A loop tryptophan marks the site on this DUF6950 domain-containing protein, forming a hydrophobic patch with nearby valines and alanines. Beside it runs a helix carrying an arginine and a lysine, and the site extends to a pair of aspartates, an aromatic strand and a loop arginine.

The target sequence is: MKLHDYITGHLGRPFEWGKHDCVLFAVGWLEQTTGRDFLGPYKPWGSAIEAARKVAKAGGLDLLFDQQLAPINPHRAVDGDLAIIRGTAYLFSGAHVVSVGEEGLVFKDRLEAAYAWSHQIQKEEA

The starting binder is an antibody Fv: VH: QVQLVQSGAEVKKPGSSVKVSCKASGGNFRLYPTHWVRQAPGQGLEWMGGILPRLGTADYNQRFKGRVTITADESTSTAYMELSSLRSEDTAVYYCARLGEMDDDDELRDYWGQGTLVTVSS VL: DIVMTQTPLSLSVTPGQPASISCRSSQSPVGSFASLNLHWYLQKPGQSPQLLIYFISSRASGVPDRFSGSGSGTDFTLKISRVEAEDVGVYYCMQADDFTLTFGQGTKLEIK

The two are predicted to dock like this:
Amino acid sequence: MKLHDYITGHLGRPFEWGKHDCVLFAVGWLEQTTGRDFLGPYKPWGSAIEAARKVAKAGGLDLLFDQQLAPINPHRAVDGDLAIIRGTAYLFSGAHVVSVGEEGLVFKDRLEAAYAWSHQIQKEEA
Amino acid sequence: QVQLVQSGAEVKKPGSSVKVSCKASGGNFRLYPTHWVRQAPGQGLEWMGGILPRLGTADYNQRFKGRVTITADESTSTAYMELSSLRSEDTAVYYCARLGEMDDDDELRDYWGQGTLVTVSS
Amino acid sequence: DIVMTQTPLSLSVTPGQPASISCRSSQSPVGSFASLNLHWYLQKPGQSPQLLIYFISSRASGVPDRFSGSGSGTDFTLKISRVEAEDVGVYYCMQADDFTLTFGQGTKLEIK
């Protein structure tokens, strides 16, 4: 599935921690494209607080992805690559990065991303 | 058990610099930020900045813009805070802390150093 | 950047009575983990701060159940159902946005 089809397929979904949230939106795309289980023992969760505890237990979202994906220069990121901004996962899409929030999709200028990982270049699983 | 041990008290002249060390034992020094928080006599807690050793990135309270440098040495598990251009109002106890570390029992824990008194007087 | 405002700044309570401390943030972080990183600390006289409540409402290990936290958005509350003499000190709220921290001004709790 192409990134634009993935994003479009999520436009009408209601936000719900553990089913459709900012973490699972980015992870759902990455799992689809890589075949990897990024969250493993840290999901499921049923609340924002439970999600925050599990991400903290893992050492942060950036550590979870850095263990499995190659880091890249954010200026050279392509559509579908991962950005993390202030502990939240986003996907690069054109001039923006996109995630989901309680009121729908959240967009930021791609220049706000200080770190990025390639969805196409994977690290060996430990 | 995580333990943070800070360098000893210092007396400094206005205009000079101070560098406080914070050596960690135990825990996940690389994975969790080390923060610096100060408290002037009779005042509240003031965050100065923090560093995440894994990424080598530091963030600073804009109130201290240009006067604070925070570094970490992973090989010794030691964080450093340097405050330059000291003024009398910089007289305070300076704490290092590792906040929000999850332990093996899924408990969120904070660890604070003992504090370092820095006195700035002429 | 976030400013955390506590009220009241001083509180004098008869032992056994309830106490309530409010904390308000200047920003409304919707849909981010930063909105959940609201914590409460107690600094007893002569001691380093101690974590009391984390993630708005979770009690830290060893904290009595007479302490509770609540809130959402920009408005948060710490409650003590029955104040005891050992509860004296200064209470701080703190919001963490990634690893940027903002403390409230503190609320001094005294026994009347």

All the structures and effects on binding described here come from computational prediction, and none has been measured at the bench. Numbering is sequential along each chain. Binder residues are always marked heavy or light, and the others belong to the target.

In the starting model, light Phe33 occupies the patch at Trp17. Heavy CDR3 and light CDR2 meet the helix around Arg53 and Lys57, heavy CDR2 reaches Asp62 and Tyr115, and light Asp97 pairs with Arg86. Each candidate is made from, and compared with, the best design so far, the baseline.

The first candidate combines heavy L55W with light V30Y. Heavy Leu55, in CDR2, rests on Tyr115, while light Val30, in CDR1, has no lasting contact. Predicted binding is essentially unchanged, and the baseline stays. The tryptophan reaches Trp117 as well as Tyr115, and the tyrosine finds no partner, so covering more of the aromatic strand brings no evident return here.

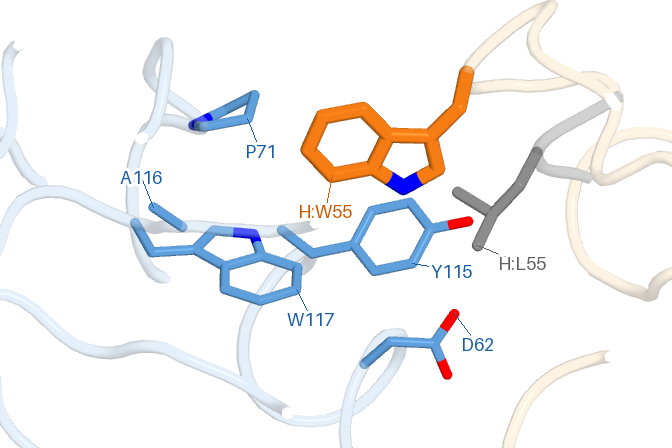
Heavy L55W near Tyr115 and Trp117, with the old side chain in gray, the new one in orange and target residues in blue. Dashes in these pictures mark polar contacts in a single prediction; the text counts only contacts that most of the models share.

Heavy P33I replaces a CDR1 proline that does not consistently touch the target. The candidate is expected to bind about as well as the baseline and is not kept. The isoleucine also stays out of contact, which probably explains the indifference, although a few contacts shift elsewhere.

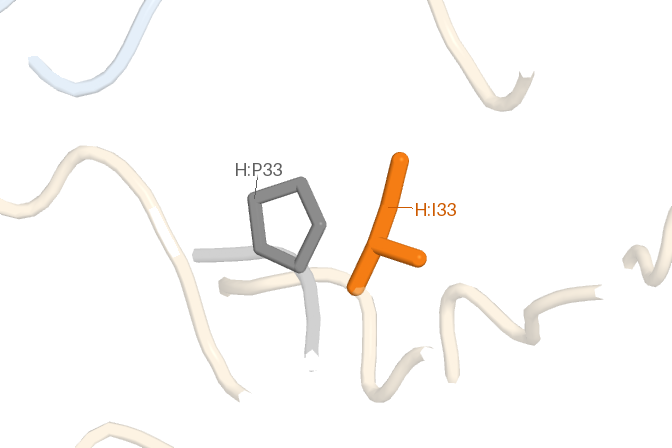
Heavy P33I, with no target residue near enough to be shown.

Next come heavy T57F/light L36W. Heavy Thr57, in CDR2, lies against Tyr115, and light Leu36, in CDR1, against Ala48 and Ile49 on the helix. Predicted binding holds level, so neither swap is retained. The phenylalanine adds Ala114, while the tryptophan touches the same residues as the leucine did. Both positions seem to accept bulk without profiting from it.

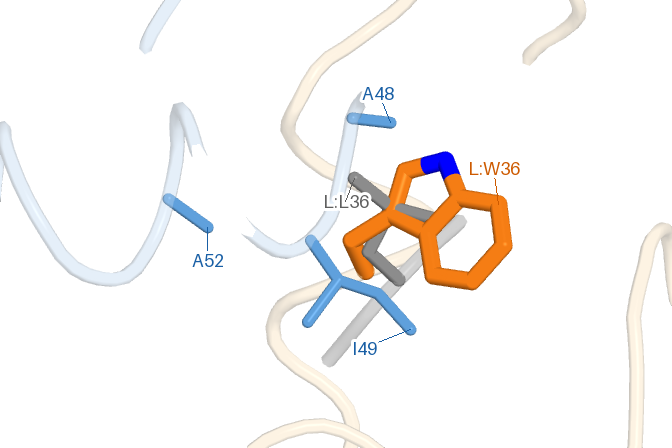
Light L36W beside Ala48, Ile49 and Ala52.

Light L36K puts a lysine in place of that same leucine on Ala48 and Ile49. This swap is predicted to diminish binding sharply and is dropped. The antibody can no longer be placed reliably on the target, so there are no new contacts to read. A positive charge plausibly fits poorly against a nonpolar part of a helix that already carries Arg53 and Lys57.

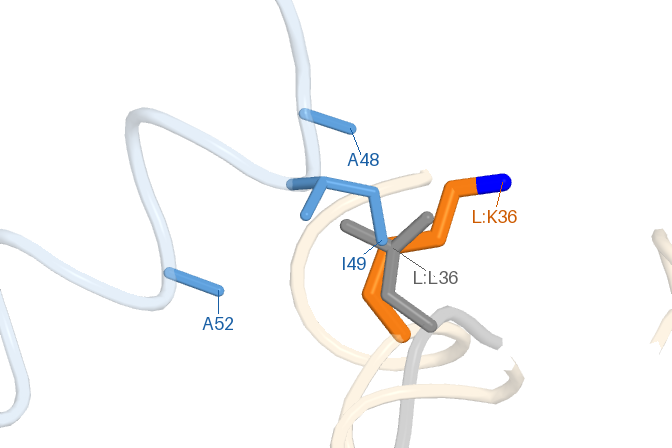
Light L36K with Ala48, Ile49 and Ala52 of the target helix.

Heavy L31N/light F33L alters both CDR1 loops. Heavy Leu31 touches Leu63, and light Phe33 sits among Trp17, Val23, Ala51, Ala52 and Val55. The pair is predicted to boost binding and becomes the baseline. The asparagine still touches Leu63, while light Leu33 keeps all the ring's partners and adds Leu61. A branched side chain may fit this patch more comfortably, though this candidate alone cannot divide the credit.

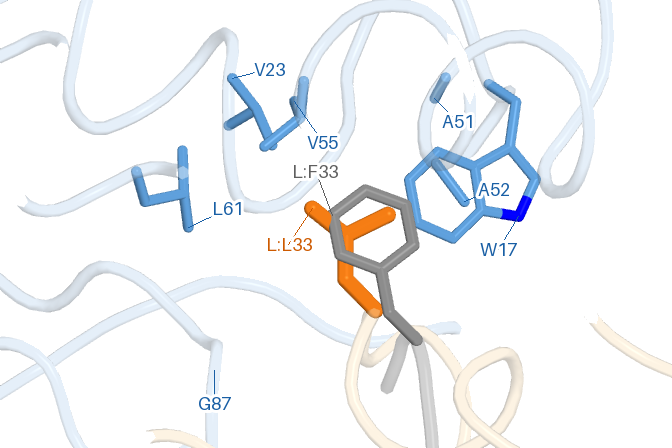
Light F33L among Trp17, Val23, Ala51, Ala52, Val55 and Leu61.

Heavy M102E changes the CDR3 methionine that lies along Arg53, Ala56 and Lys57. The result is expected to be a much weaker binder and is set aside. No dependable model of the complex emerges. Despite the basic neighbours, this spot probably needs nonpolar contact with Ala56 and the aliphatic stems around it, where a carboxylate would be costly to desolvate.

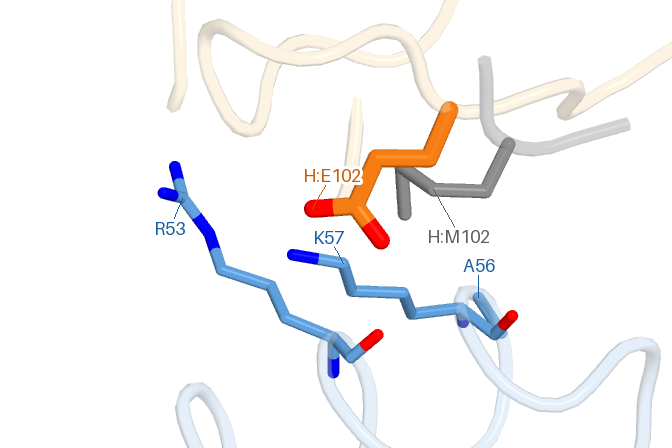
Heavy M102E next to Arg53, Ala56 and Lys57.

Light L36S shortens the leucine that now touches Ala48, Ile49 and Ala52. This candidate is predicted to bind better and takes over as the baseline. The serine hydrogen-bonds to the backbone of Ala48 and Ile49 while staying against Ile49, which light Ile56 now touches too. A small, neutral hydroxyl can apparently use main-chain groups that leucine could only cover.

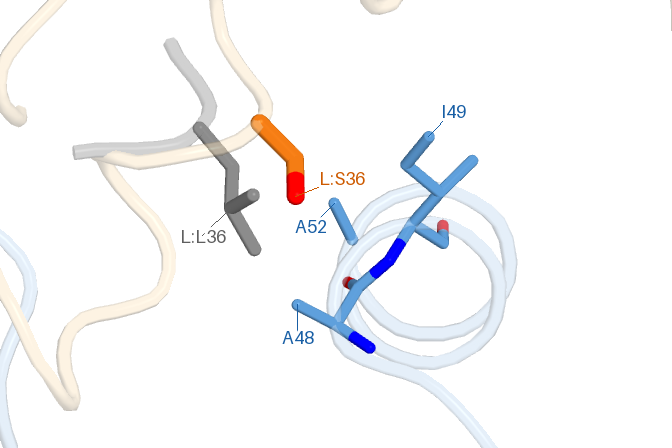
Light L36S alongside Ala48, Ile49 and Ala52.

In heavy M102Q/light V30K, the outgoing methionine contacts Ala56 and Lys57, and the valine has by now settled against Glu102. Binding is predicted to be greatly diminished, and the baseline stands. The placement is too uncertain to yield contacts. Losing the methionine's nonpolar surface would fit the earlier glutamate result, but the lysine could also be responsible.

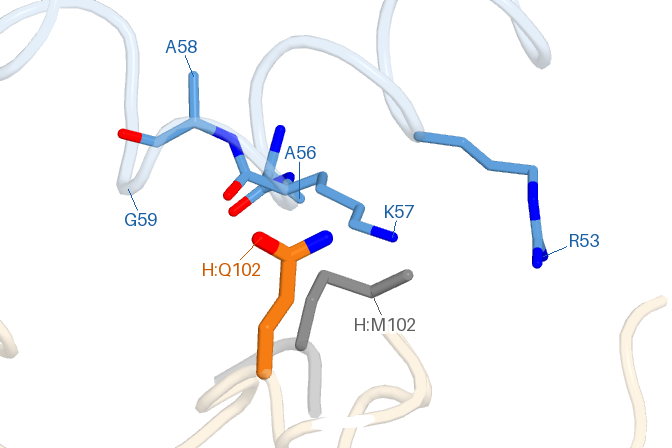
Heavy M102Q, overlaid on the baseline's pose, near Arg53, Ala56 and Lys57.

Heavy D106E/light S36L changes two residues that grip the helix. Heavy Asp106, in CDR3, makes a backbone hydrogen bond with Arg53 and a salt bridge with Lys57, and light Ser36 bonds to the main chain of Ala48 and Ile49. The candidate is predicted to bind worse and is discarded. The glutamate keeps the salt bridge and the leucine lies on the helix, but those hydrogen bonds vanish at both positions. Either loss could contribute.

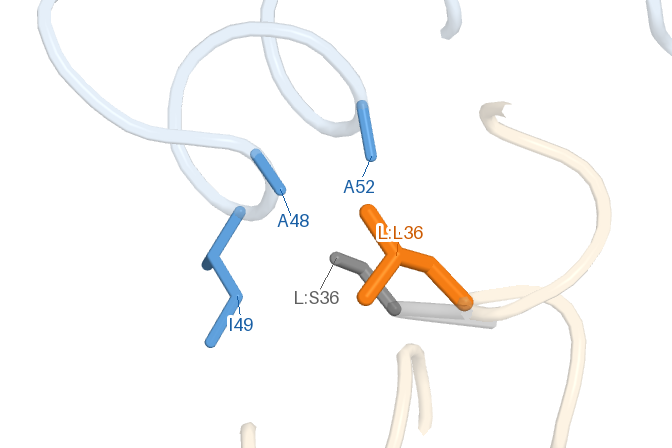
Light S36L facing Ala48, Ile49 and Ala52.

Heavy Y32S/light S36L removes the same backbone-bonding serine along with a CDR1 tyrosine that only grazes Ala56 and Gly59. Little change in binding is predicted, and the baseline is retained. Heavy Ser32 has no stable partner, and the leucine rests on Ala48 and Ala52. The contacts do not explain why giving up light Ser36 costs so little in this pairing.

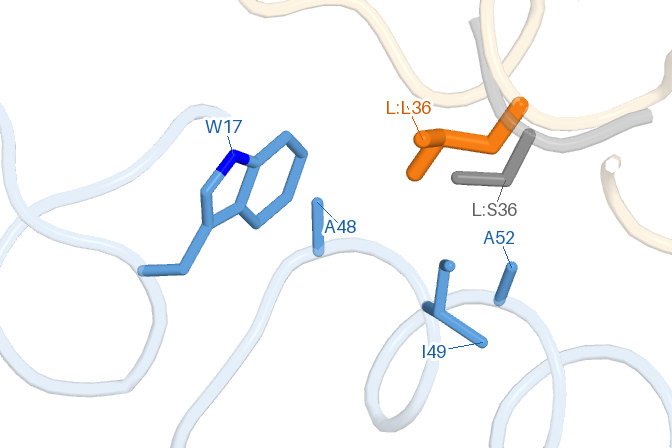
Light S36L with Trp17, Ala48, Ile49 and Ala52 nearby.

Light V30Y/F99W enlarges the valine on Glu102 and a CDR3 phenylalanine on Tyr115. It is expected to be neither a stronger nor a weaker binder, and is not carried forward. Each new ring keeps its predecessor's partner, suggesting that the extra surface has little to do.

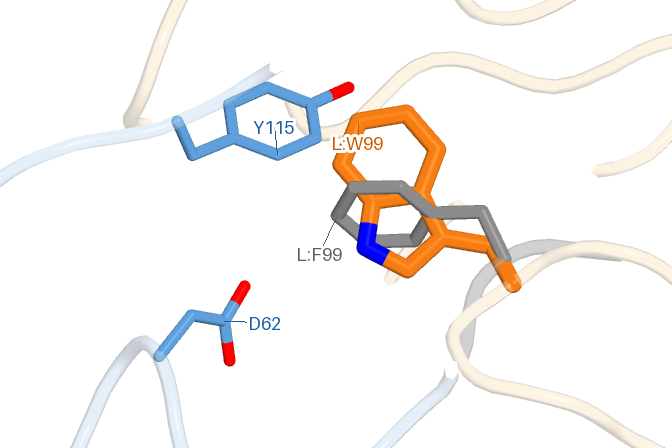
Light F99W near Asp62 and Tyr115.

Heavy D106Q/light F55A replaces the aspartate that engages Arg53 and Lys57, together with a CDR2 phenylalanine lying across Ala52, Arg53 and Ala56. This candidate is predicted to bind far worse and goes no further. It has no trustworthy bound arrangement. Removing a charge partner and a broad nonpolar contact from the same helix is the likely cause, though their shares cannot be separated.

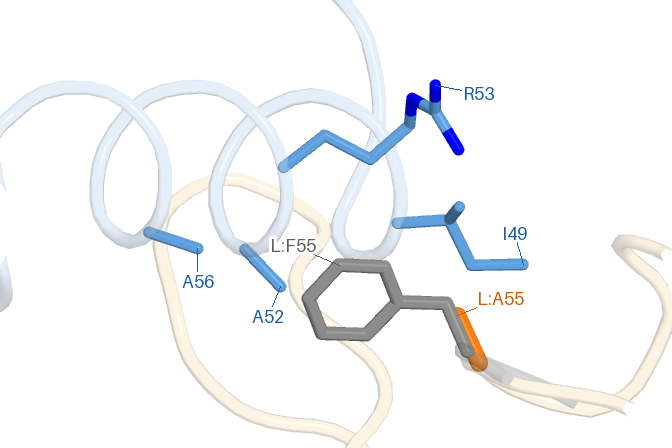
Light F55A, superimposed on the baseline's pose, with Ile49, Ala52, Arg53 and Ala56.

Heavy L52S/light F55I changes that phenylalanine on Ala52, Arg53 and Ala56 again, now with a CDR2 leucine that just brushes Asp62. Together the swaps are predicted to boost binding, giving a new baseline. The isoleucine covers Ile49, Ala52 and Arg53. The serine makes no regular contact, but heavy Asp59 arrives at Tyr115 and heavy Tyr32 at Gly59. Trimming heavy Leu52 may let its neighbours settle, although neither swap is tested alone.

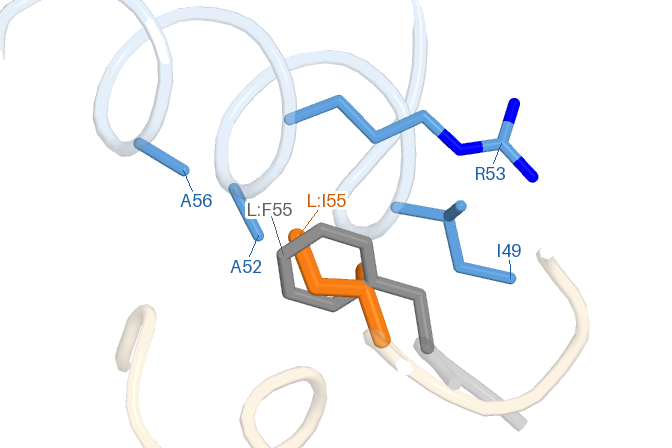
Light F55I against Ile49, Ala52, Arg53 and Ala56.

Light L33F restores the ring where leucine touches Trp17, Val23, Ala51, Ala52, Val55 and Leu61 and shares a main-chain hydrogen bond with Gly87. A weaker binder is expected, so the leucine stays. The phenylalanine gains Ala48 but loses Leu61 and the Gly87 bond, and light Ser32 and light Ser36 lose bonds to the backbone of Arg86 and Ala48, respectively. This single swap isolates the preference for leucine, probably because the ring displaces the surrounding loop.

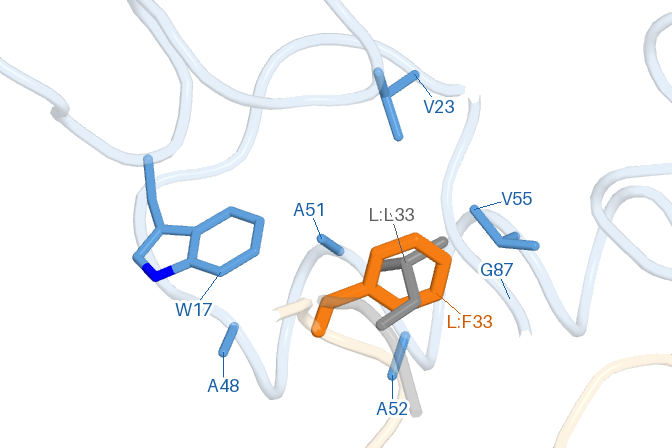
Light L33F surrounded by Trp17, Val23, Ala48, Ala51, Ala52, Val55 and Gly87.

Light P29L/I55F exchanges a CDR1 proline with no persistent contact and the isoleucine on Ile49, Ala52 and Arg53. The candidate is predicted to bind better and is adopted as the baseline. Light Leu29 reaches Arg86, and the phenylalanine spans Ala52, Arg53 and Ala56 again. Backbone hydrogen bonds return between heavy Asp106 and Arg53 and between light Ser36 and Ile49. The gain could come from either swap, but isoleucine is evidently not required.

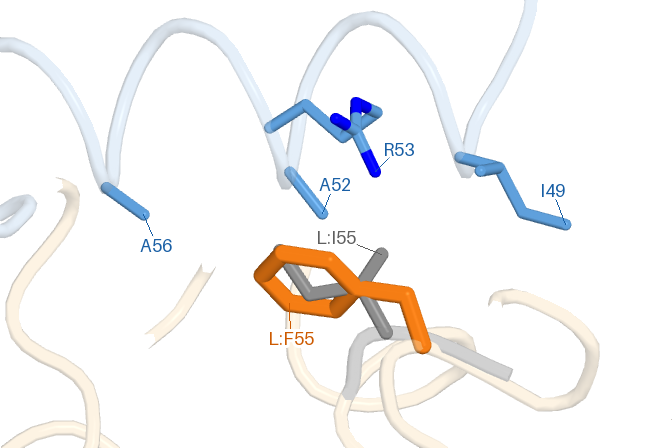
Light I55F along Ile49, Ala52, Arg53 and Ala56.

Heavy L55Y/light D98N replaces the leucine on Asp66, Tyr115 and Trp117, and a CDR3 aspartate sitting close to the like-charged Asp62. Predicted binding stays much the same, as does the baseline. Both new side chains hydrogen-bond to Asp62, but the salt bridges from heavy Arg54 to Asp62 and from light Asp97 to Arg86 disappear. The gains and losses may simply cancel.

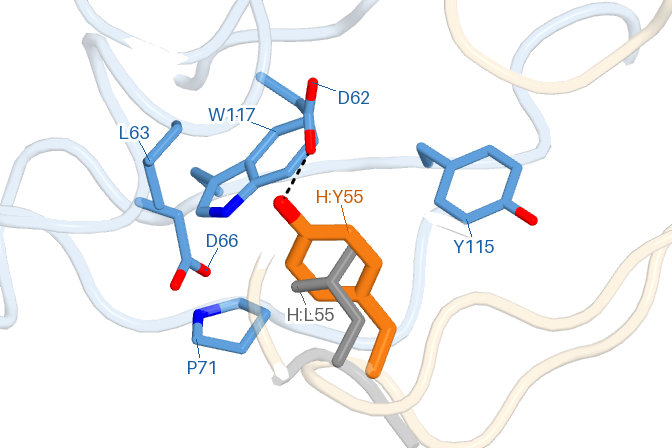
Heavy L55Y near Asp62, Asp66, Tyr115 and Trp117.

The best design overall carries heavy L31N/L52S and light P29L/F33L/L36S. Its interface is modelled with confidence, and it is expected to be a much stronger binder than the starting antibody.

Its sequence is: VH: QVQLVQSGAEVKKPGSSVKVSCKASGGNFRNYPTHWVRQAPGQGLEWMGGISPRLGTADYNQRFKGRVTITADESTSTAYMELSSLRSEDTAVYYCARLGEMDDDDELRDYWGQGTLVTVSS VL: DIVMTQTPLSLSVTPGQPASISCRSSQSLVGSLASSNLHWYLQKPGQSPQLLIYFISSRASGVPDRFSGSGSGTDFTLKISRVEAEDVGVYYCMQADDFTLTFGQGTKLEIK

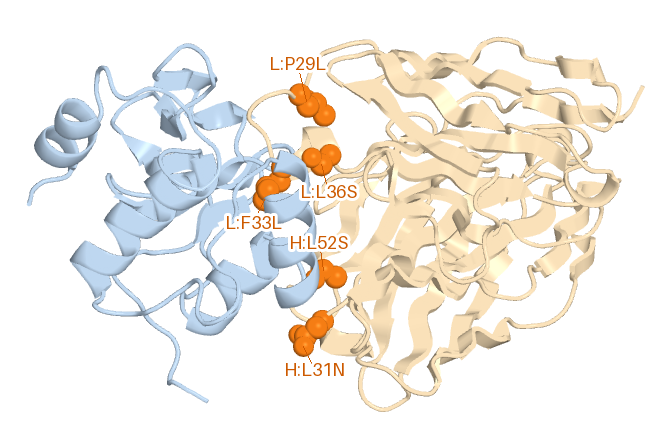
The whole final complex, with the target in pale blue, the binder in pale orange and side chains that differ from the start as orange spheres.

Against this target, the predictions favor a closely fitted light CDR1. The clearest preference is for leucine over phenylalanine at light 33, in the Trp17 patch. Serine at light 36 reaches the helix backbone, although its advantage over leucine does not show in every pairing. Along that helix, the models favor methionine at heavy 102, a substantial hydrophobic residue such as phenylalanine or isoleucine at light 55, and aspartate at heavy 106 facing Lys57, with the latter two supported only by paired swaps. Around this core, heavy Arg54 pairs with Asp62 and Asp66, heavy Leu55 and light Phe99 cover Tyr115, and light Leu29 and light Asp97 hold Arg86.

The predictions argue against lysine at light 36, glutamate and possibly glutamine at heavy 102, and removing the light 55 ring and the heavy 106 charge together. Larger aromatics around Tyr115 are tolerated but bring no predicted gain in binding. The target seems to want well-sized nonpolar side chains on its patch and helix, with small polar groups placed to meet its backbone.